Mutating a minibinder against the ribonuclease P protein component

The target was the ribonuclease P protein component from Alcaligenaceae.

Target sequence: MNTARATFSSAARLLRPSEYVAALKGRRVAKGALFVVSTPRGGANSPQPRLGLIIGKKQAKRAVTRNTIKRIIRESFRLQQNRLPNRDIVFRLHAKIEPCTLTALKKQVRQEADTLLKQVTKC

Starting binder sequence: HKLSKKELKEVIKKIRELVEKPDFDNEENADKSPDILEKFFDEDIDESLLRFLILIILYNSDNPDYPVSKKDVKKALKEVKKSKKFKKWMKEQ

Predicted structure:
């Protein structure tokens, strides 16, 4: 029963350091309590949107926390892929993650990722 | 951008420490990279410095989207030290 799931192409490209640089020097398109979202200036340079993630140890000390955040943002991105511009989209965790349950963390991260990606589609 | 003089001096100190004492396996030193990025995301940051900061973050990340070696970070540091734009900017501070 997996035919209705949104899929991300197996050819999805990992962003290289220069592509992270271009996005961060470009335009801040959205900011929330946890994340800042940036895109490079100019037009699309890819046939599809691509996702980059900067989740530092200072903001999220535990590996399980960082991996949970990454997984949730990737899923939100995958579900919205068809609505996103054909540009590189970089999330950077800017706030420290306070101790909380994994359930609470998942809820908070998913709600913000969905919100921020919706703002990106409106750009 | 609205960095205060005090905030700018603090950021410059972190940049100088990171460039002059590059122990990227030390968590305290590596943590300077995201601190600098947070203060500078609205500034016109030197591209070589920005690349260096990003590579430190990626090097210290678990399961990074782009794997980064210590050699990669050291190469980026050399580019910062060669950058005439960066050197000029640091002198002006």
């Amino acid at each position: 029963m997996n035919t209705a799931r949104a899929t991300f192409s197996s050819a999805a490209r990992l962003l290289r350091p220069s592509e992270y640089v271009a996005a961060l020097k470009g335009r801040r398109v959205a900011k929330g309590a946890l994340f800042v979202v940036s895109t490079p200036r100019g037009g699309a340079n890819s046939p599809q949107p691509r996702l980059g993630l900067i989740i530092g140890k200072k903001q999220a000390k535990r590996a399980v926390t960082r991996n949970t955040i990454k997984r949730i943002i990737r899923e939100s991105f995958r579900l919205q892929q068809n609505r996103l511009p054909n540009r590189d989209i970089v999330f950077r965790l800017h706030a420290k993650i306070e101790p909380c349950t994994l359930t609470a963390l998942k809820k908070q991260v998913r709600q913000e990722a969905d919100t921020l990606l919706k703002q990106v589609t409106k750009c | 951008h609205k960095l205060s003089k005090k905030e700018l001096k603090e950021v410059i100190k972190k940049i100088r420490e990171l460039v002059e004492k590059p122990d990227f396996d030390n968590e305290e030193n590596a943590d300077k990279s995201p601190d600098i990025l947070e203060k500078f995301f609205d500034e016109d940051i030197d591209e070589s410095l920005l690349r260096f900061l990003i590579l430190i973050i990626l090097y210290n990340s678990d399961n990074p989207d782009y794997p980064v070696s210590k050699k990669d970070v050291k190469k980026a540091l050399k580019e910062v030290k060669k950058s005439k734009k960066f050197k000029k900017w640091m002198k002006e501070q």

All structures and effects on binding described here were predicted by computation, not measured.

The first mutant, P34N/D62Q, was predicted to weaken binding relative to the start. The binder's loop residue D62 had formed a salt bridge with target R66, while P34 in helix 2 only grazed the target. The mutant could not be placed reliably. Losing the negative charge was a plausible cause, but the mutations were not tested separately.

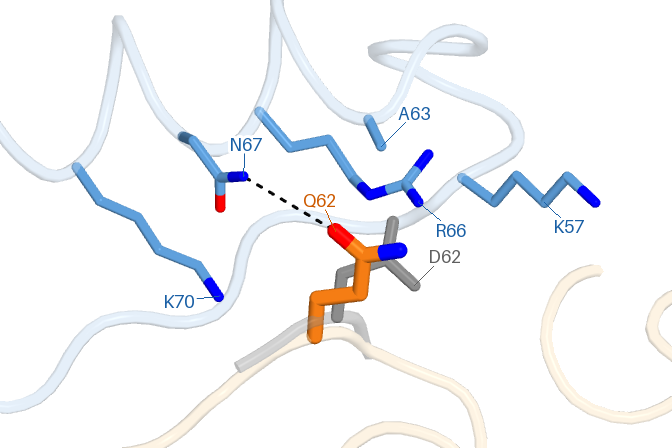
D62Q is shown near target K57, R66 and K70, with the old side chain gray, the new one orange and target residues blue. Dashes in these pictures mark polar contacts in a single prediction; the text goes by what most predictions agree on, which may be fewer bonds.

N60E was expected to hurt. In helix 3, the binder's N60 had hydrogen-bonded to target K57 through its backbone, and with glutamate no dependable complex emerged. A backbone contact alone did not explain why the side chain mattered.

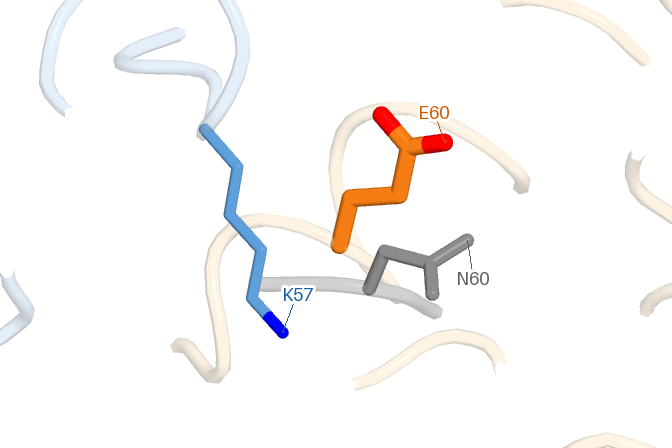
N60E is shown beside target K57.

Y66E gave a predicted loss. The binder's loop tyrosine had rested against target R16 and P17, and the docking became uncertain without it. Glutamate probably could not replace the ring's broad packing surface, even beside an arginine.

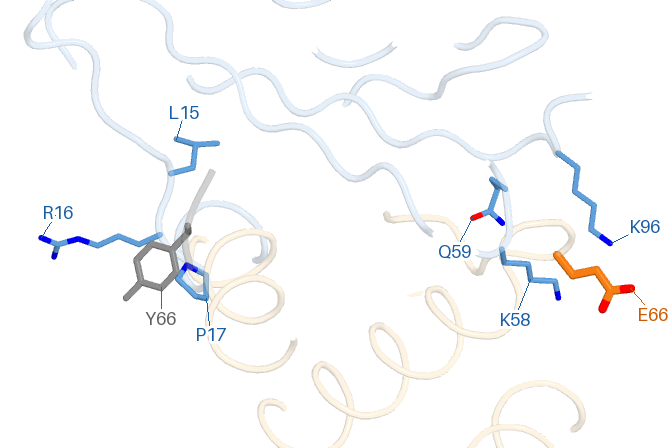
Y66E is laid onto the earlier design's pose, near target L15, R16 and P17.

I54F was predicted to impair binding. The binder's I54, in helix 3, had nestled against hydrophobic target residues Y20, V21 and L24, but the mutant had no clear binding mode. Phenylalanine is also hydrophobic, which suggested a problem of size or shape.

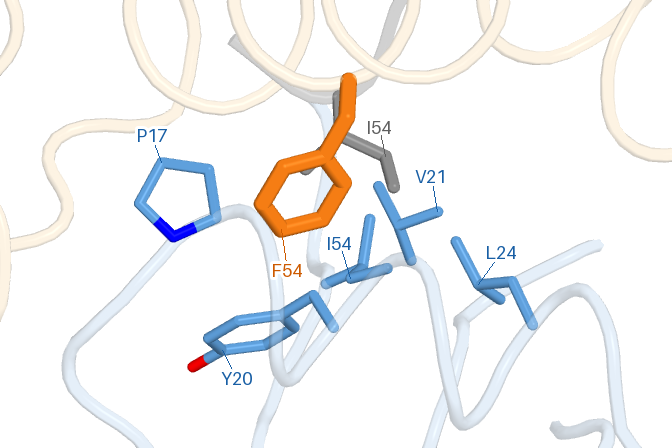
I54F is shown among target P17, Y20, V21 and L24.

L37R/F41S was expected to hurt, leaving the start as the running best. The binder's L37 in helix 2 had brushed target R92, and its loop residue F41 had leaned on target R28. The mutant's placement was unreliable, perhaps from repulsion between arginines, loss of the ring, or both.

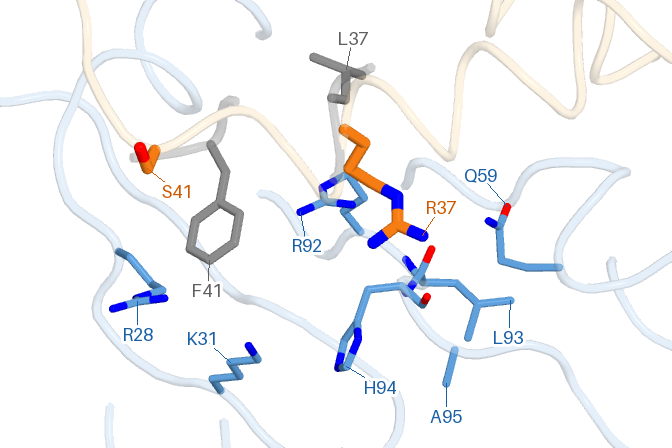
L37R/F41S is laid onto the earlier design's pose, near target R28 and R92.

P64D was predicted to strengthen binding greatly and became the running best. The binder's loop proline had scarcely reached target K70, whereas aspartate formed salt bridges with both K70 and R74. Elsewhere, binder E27 gained a salt bridge to target K61. An acid facing this basic target helix likely supplied charge pairing that proline could not.

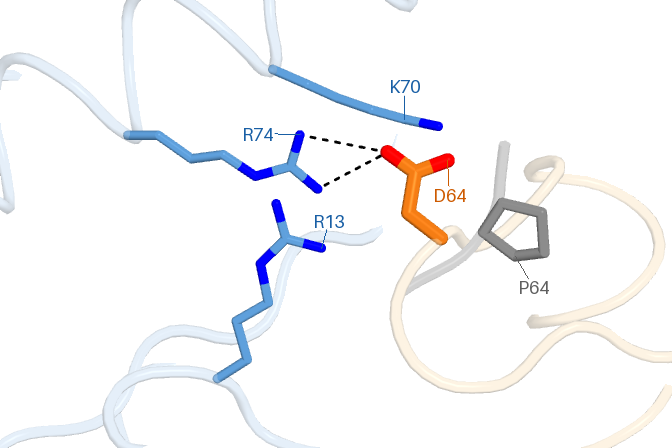
P64D is shown with target R13, K70 and R74.

E27I, made on the P64D design, brought a large predicted loss. In helix 2, the binder's E27 had lain along target K57 and K58 while pairing with K61. Isoleucine kept only the K57 contact, and a nonpolar side chain probably suited this lysine-rich loop poorly.

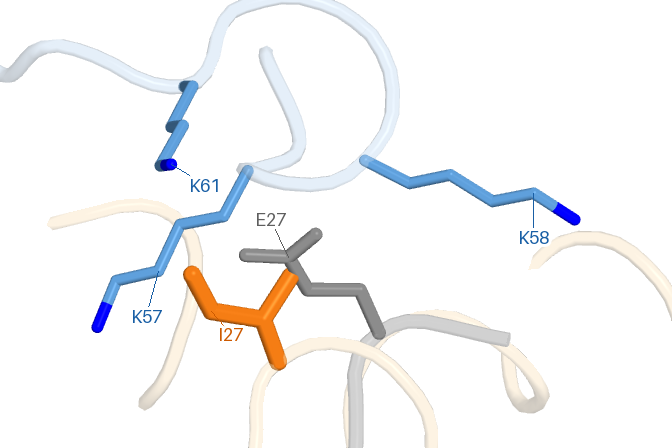
E27I is shown with target K57, K58 and K61.

E38D/I54W was expected to hurt badly. The binder's E38 in helix 2 had bridged to target R28 and R92, and its I54 had met target P17, Y20 and V21. The mutant yielded no trustworthy complex. Aspartate may have been too short or tryptophan too bulky, the latter in keeping with I54F.

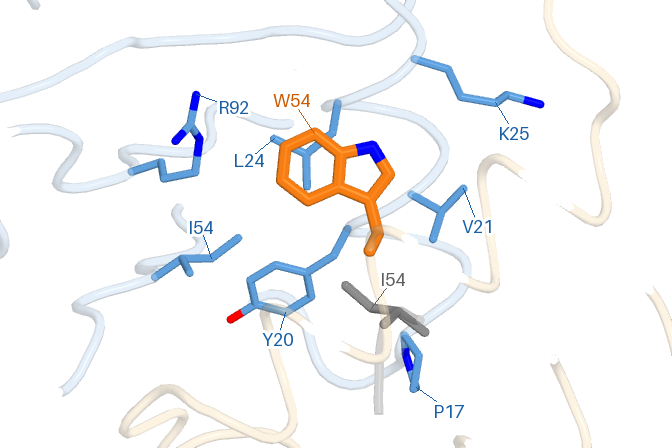
I54W is shown among target P17, Y20, V21 and L24.

S61D was predicted to weaken binding sharply. The binder's serine in helix 3 had only skimmed target I55, G56, R66 and K70. Aspartate made salt bridges to R66 and K70, but binder D64 lost its own bridge to K70. The new acid may have competed for a partner that was already well used.

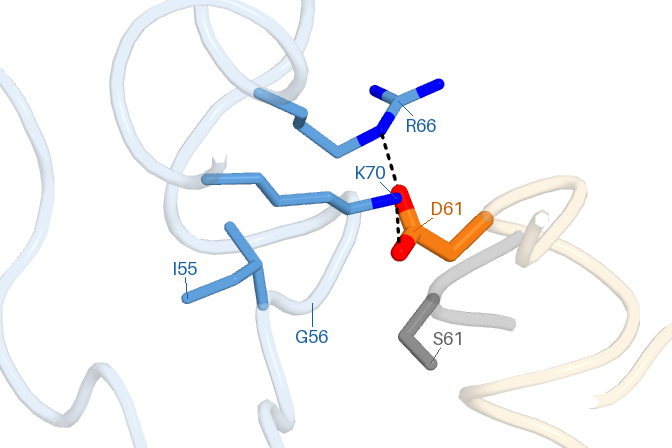
S61D is shown with target I55, G56, R66 and K70.

S61Q also gave a large predicted loss. Glutamine hydrogen-bonded to the backbone of target L53 and I55, yet the bridge from binder D64 to target K70 disappeared again. Since a neutral replacement did this too, crowding by a larger side chain fitted both results better than charge alone.

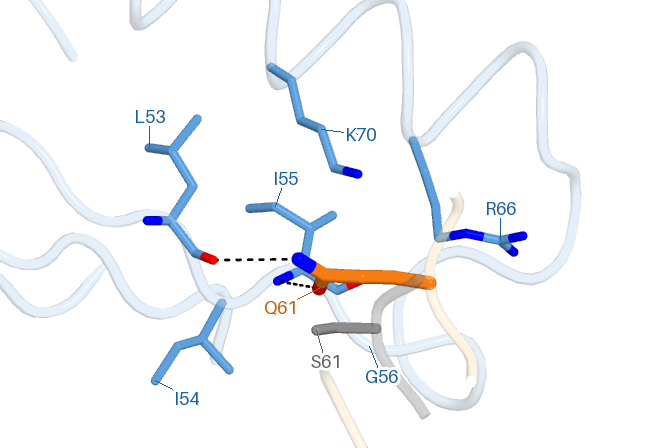
S61Q is shown with target L53, I55 and K70.

I54E/I57V was predicted to impair binding severely, and its docking was uncertain. The first mutation put a charge where the binder had faced target P17, Y20 and V21, and the second shortened a helix 3 side chain that had touched the target's I54. Burying a charge is usually costly, though either change could have contributed.

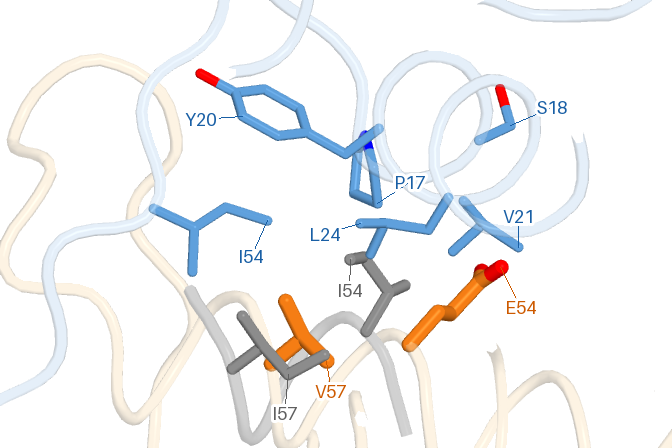
I54E/I57V is shown with target P17, Y20, V21 and I54.

E27H/E28D was expected to hurt considerably. These binder glutamates in helix 2 had paired with target K61 and K58, respectively, and neither replacement held a consistent contact. Binder D64 also lost its bridge to target K70. Aspartate kept the charge at 28, so reach may have mattered there.

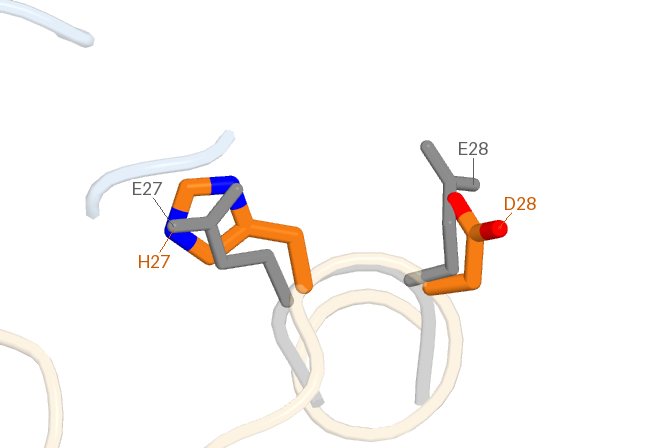
E27H/E28D is shown with the old binder laid onto the new pose and no target residue close enough to draw.

N63V produced a large predicted loss. The binder's loop asparagine had hydrogen-bonded to target Y20 and the backbone of L53. Valine instead made nonpolar contact with target Y20 and I54, and the binder shifted, rearranging the packing of helix 3. The asparagine's directional bonds probably helped hold the pose.

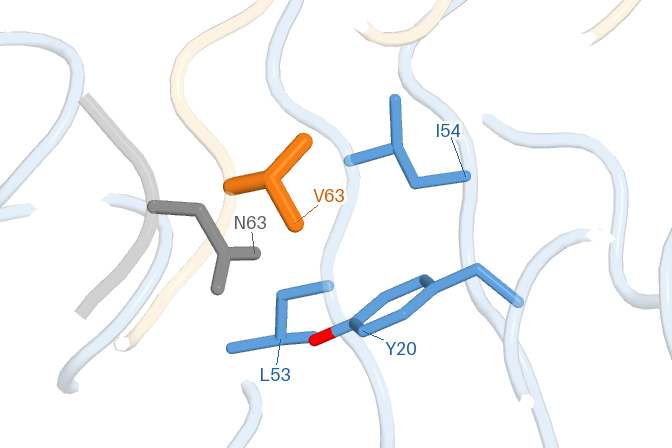
N63V is shown with target Y20, L53 and I54.

P34I was predicted to improve binding and joined P64D in the running best. Both proline and isoleucine sat against target R92, while elsewhere binder F41 gained contact with target K25, and binder D62 with target K57. Removing a proline may have let helix 2 settle better, as the local contact did not explain the gain.

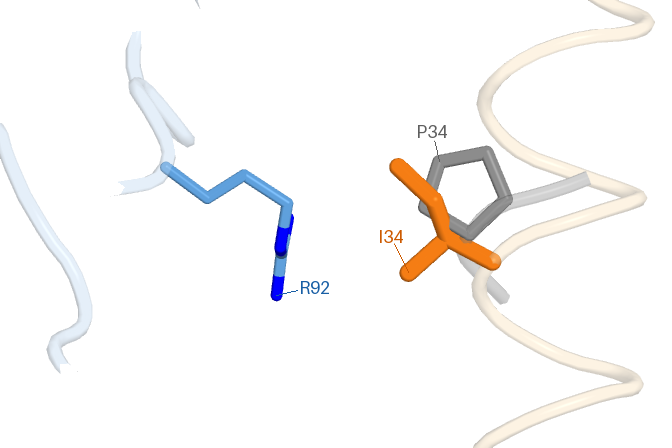
P34I is shown beside target R92.

E27Q, made on P34I/P64D, was predicted to weaken binding greatly. Glutamine stayed against target K58 but lost the contact with K57 and the salt bridge to K61, and binder E28 and D62 lost some packing too. Glutamine is nearly the size of glutamate, so this result, together with E27I, pointed to a need for negative charge.

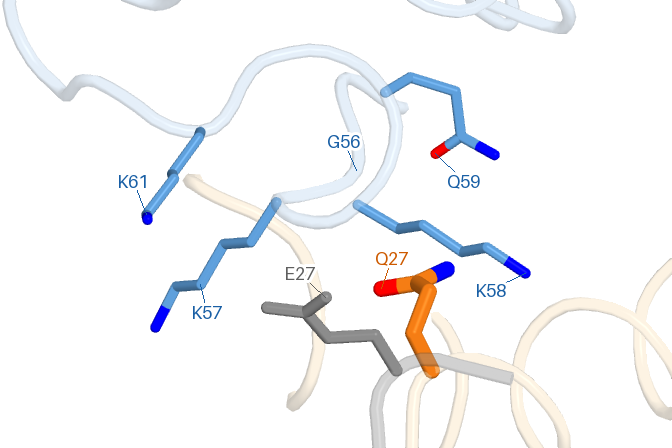
E27Q is shown with target K57, K58 and K61.

D65L was expected to hurt. The binder's loop aspartate had touched target R13 and L15 and formed salt bridges with R13 and R74. Leucine lay against target Y20 instead, and the contacts of binder D62 rearranged. The new hydrophobic contact apparently did not repay the lost charge pairing.

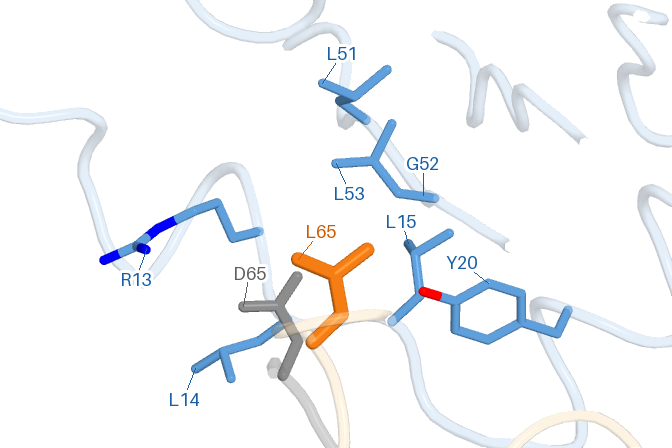
D65L is shown with target R13, L15 and Y20.

N60H was expected to help and was added to the running best. Histidine kept the same backbone-to-backbone hydrogen bond with target K57, while binder E27 lost its bridge to target K61 and binder F41 its contact with target K25. The contacts did not account for the improvement.

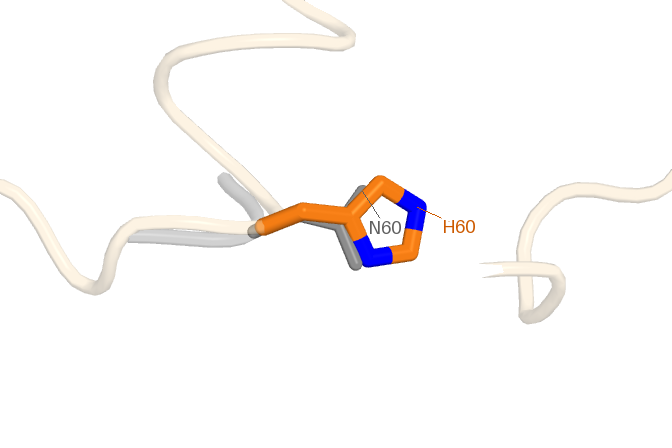
N60H is shown with no target residue close enough to draw.

D31H/H60D led to a large predicted loss. The binder's D31 in helix 2 had made a salt bridge to target K58 and a hydrogen bond to Q59, whereas histidine only grazed K58. Binder D60 touched target K57 without the backbone bond. The result echoed N60E, but the lost acid at 31 could equally have been responsible.

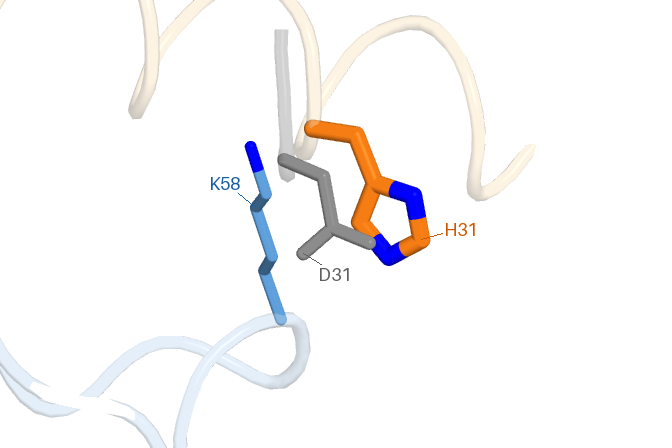
D31H is shown near target K58, with the old binder laid onto the new pose.

F41R/L50A was predicted to strengthen binding and was kept. The binder's F41 had been resting on the target's R41. The new arginine lay against target K25 and hydrogen-bonded to the backbone of G26, despite the like charge of target R41 nearby. That target arginine gained a salt bridge to binder D42, perhaps offsetting the repulsion. In helix 3, binder A50 kept little of leucine's contact with target V21. Binder E27 regained its bridge to target K61, and binder D65 lost its bridge to target R74. Neither mutation could be credited alone.

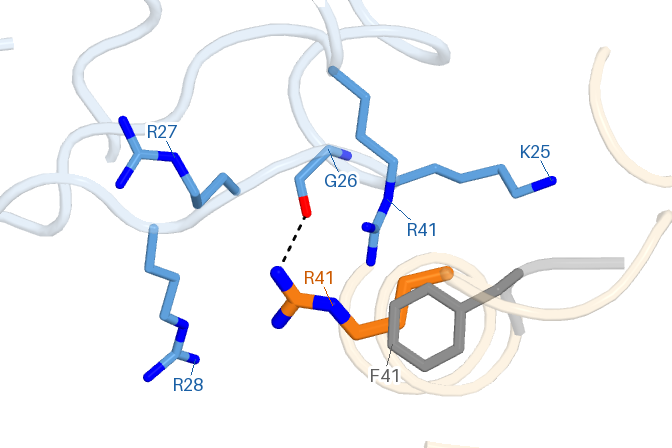
F41R is shown with target K25, G26 and R41.

The best design overall was P34I/F41R/L50A/N60H/P64D, which had a confidently modelled interface and was predicted to bind far better than the start.

Final binder sequence: HKLSKKELKEVIKKIRELVEKPDFDNEENADKSIDILEKFRDEDIDESLARFLILIILYHSDNDDYPVSKKDVKKALKEVKKSKKFKKWMKEQ

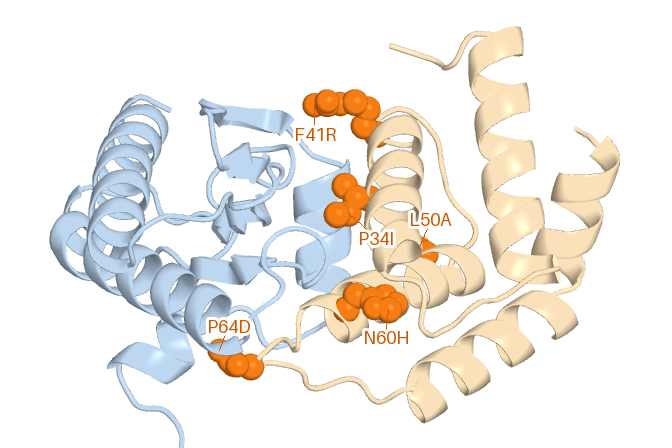
The whole final complex is shown with the target pale blue, the binder pale orange and side chains that differ from the start as orange spheres.

Taken together, the predictions favored a binder that met this target's basic surface with well-placed acids. In helix 2, binder E27, E28 and D31 faced the target loop carrying K57, K58 and K61, and binder E38 paired with target R28 and R92. The binder's loop acids D62, D64 and D65 engaged target R13, K57, R66, K70 and R74, with the clearest support for aspartate at 64. The target's hydrophobic patch at P17, Y20 and V21 was covered by binder I54, L55, L58 and Y66, with isoleucine preferred at 54 and tyrosine at 66.

The predictions also favored a binder with a small serine at 61, a hydrogen-bonding asparagine at 63, isoleucine at 34, histidine at 60, and R41 together with A50. They argued against removing the charge at 27 or 65, placing a bulky ring or probably a charge at 54, and adding acids at 60, 61 or 66 simply because the target was basic.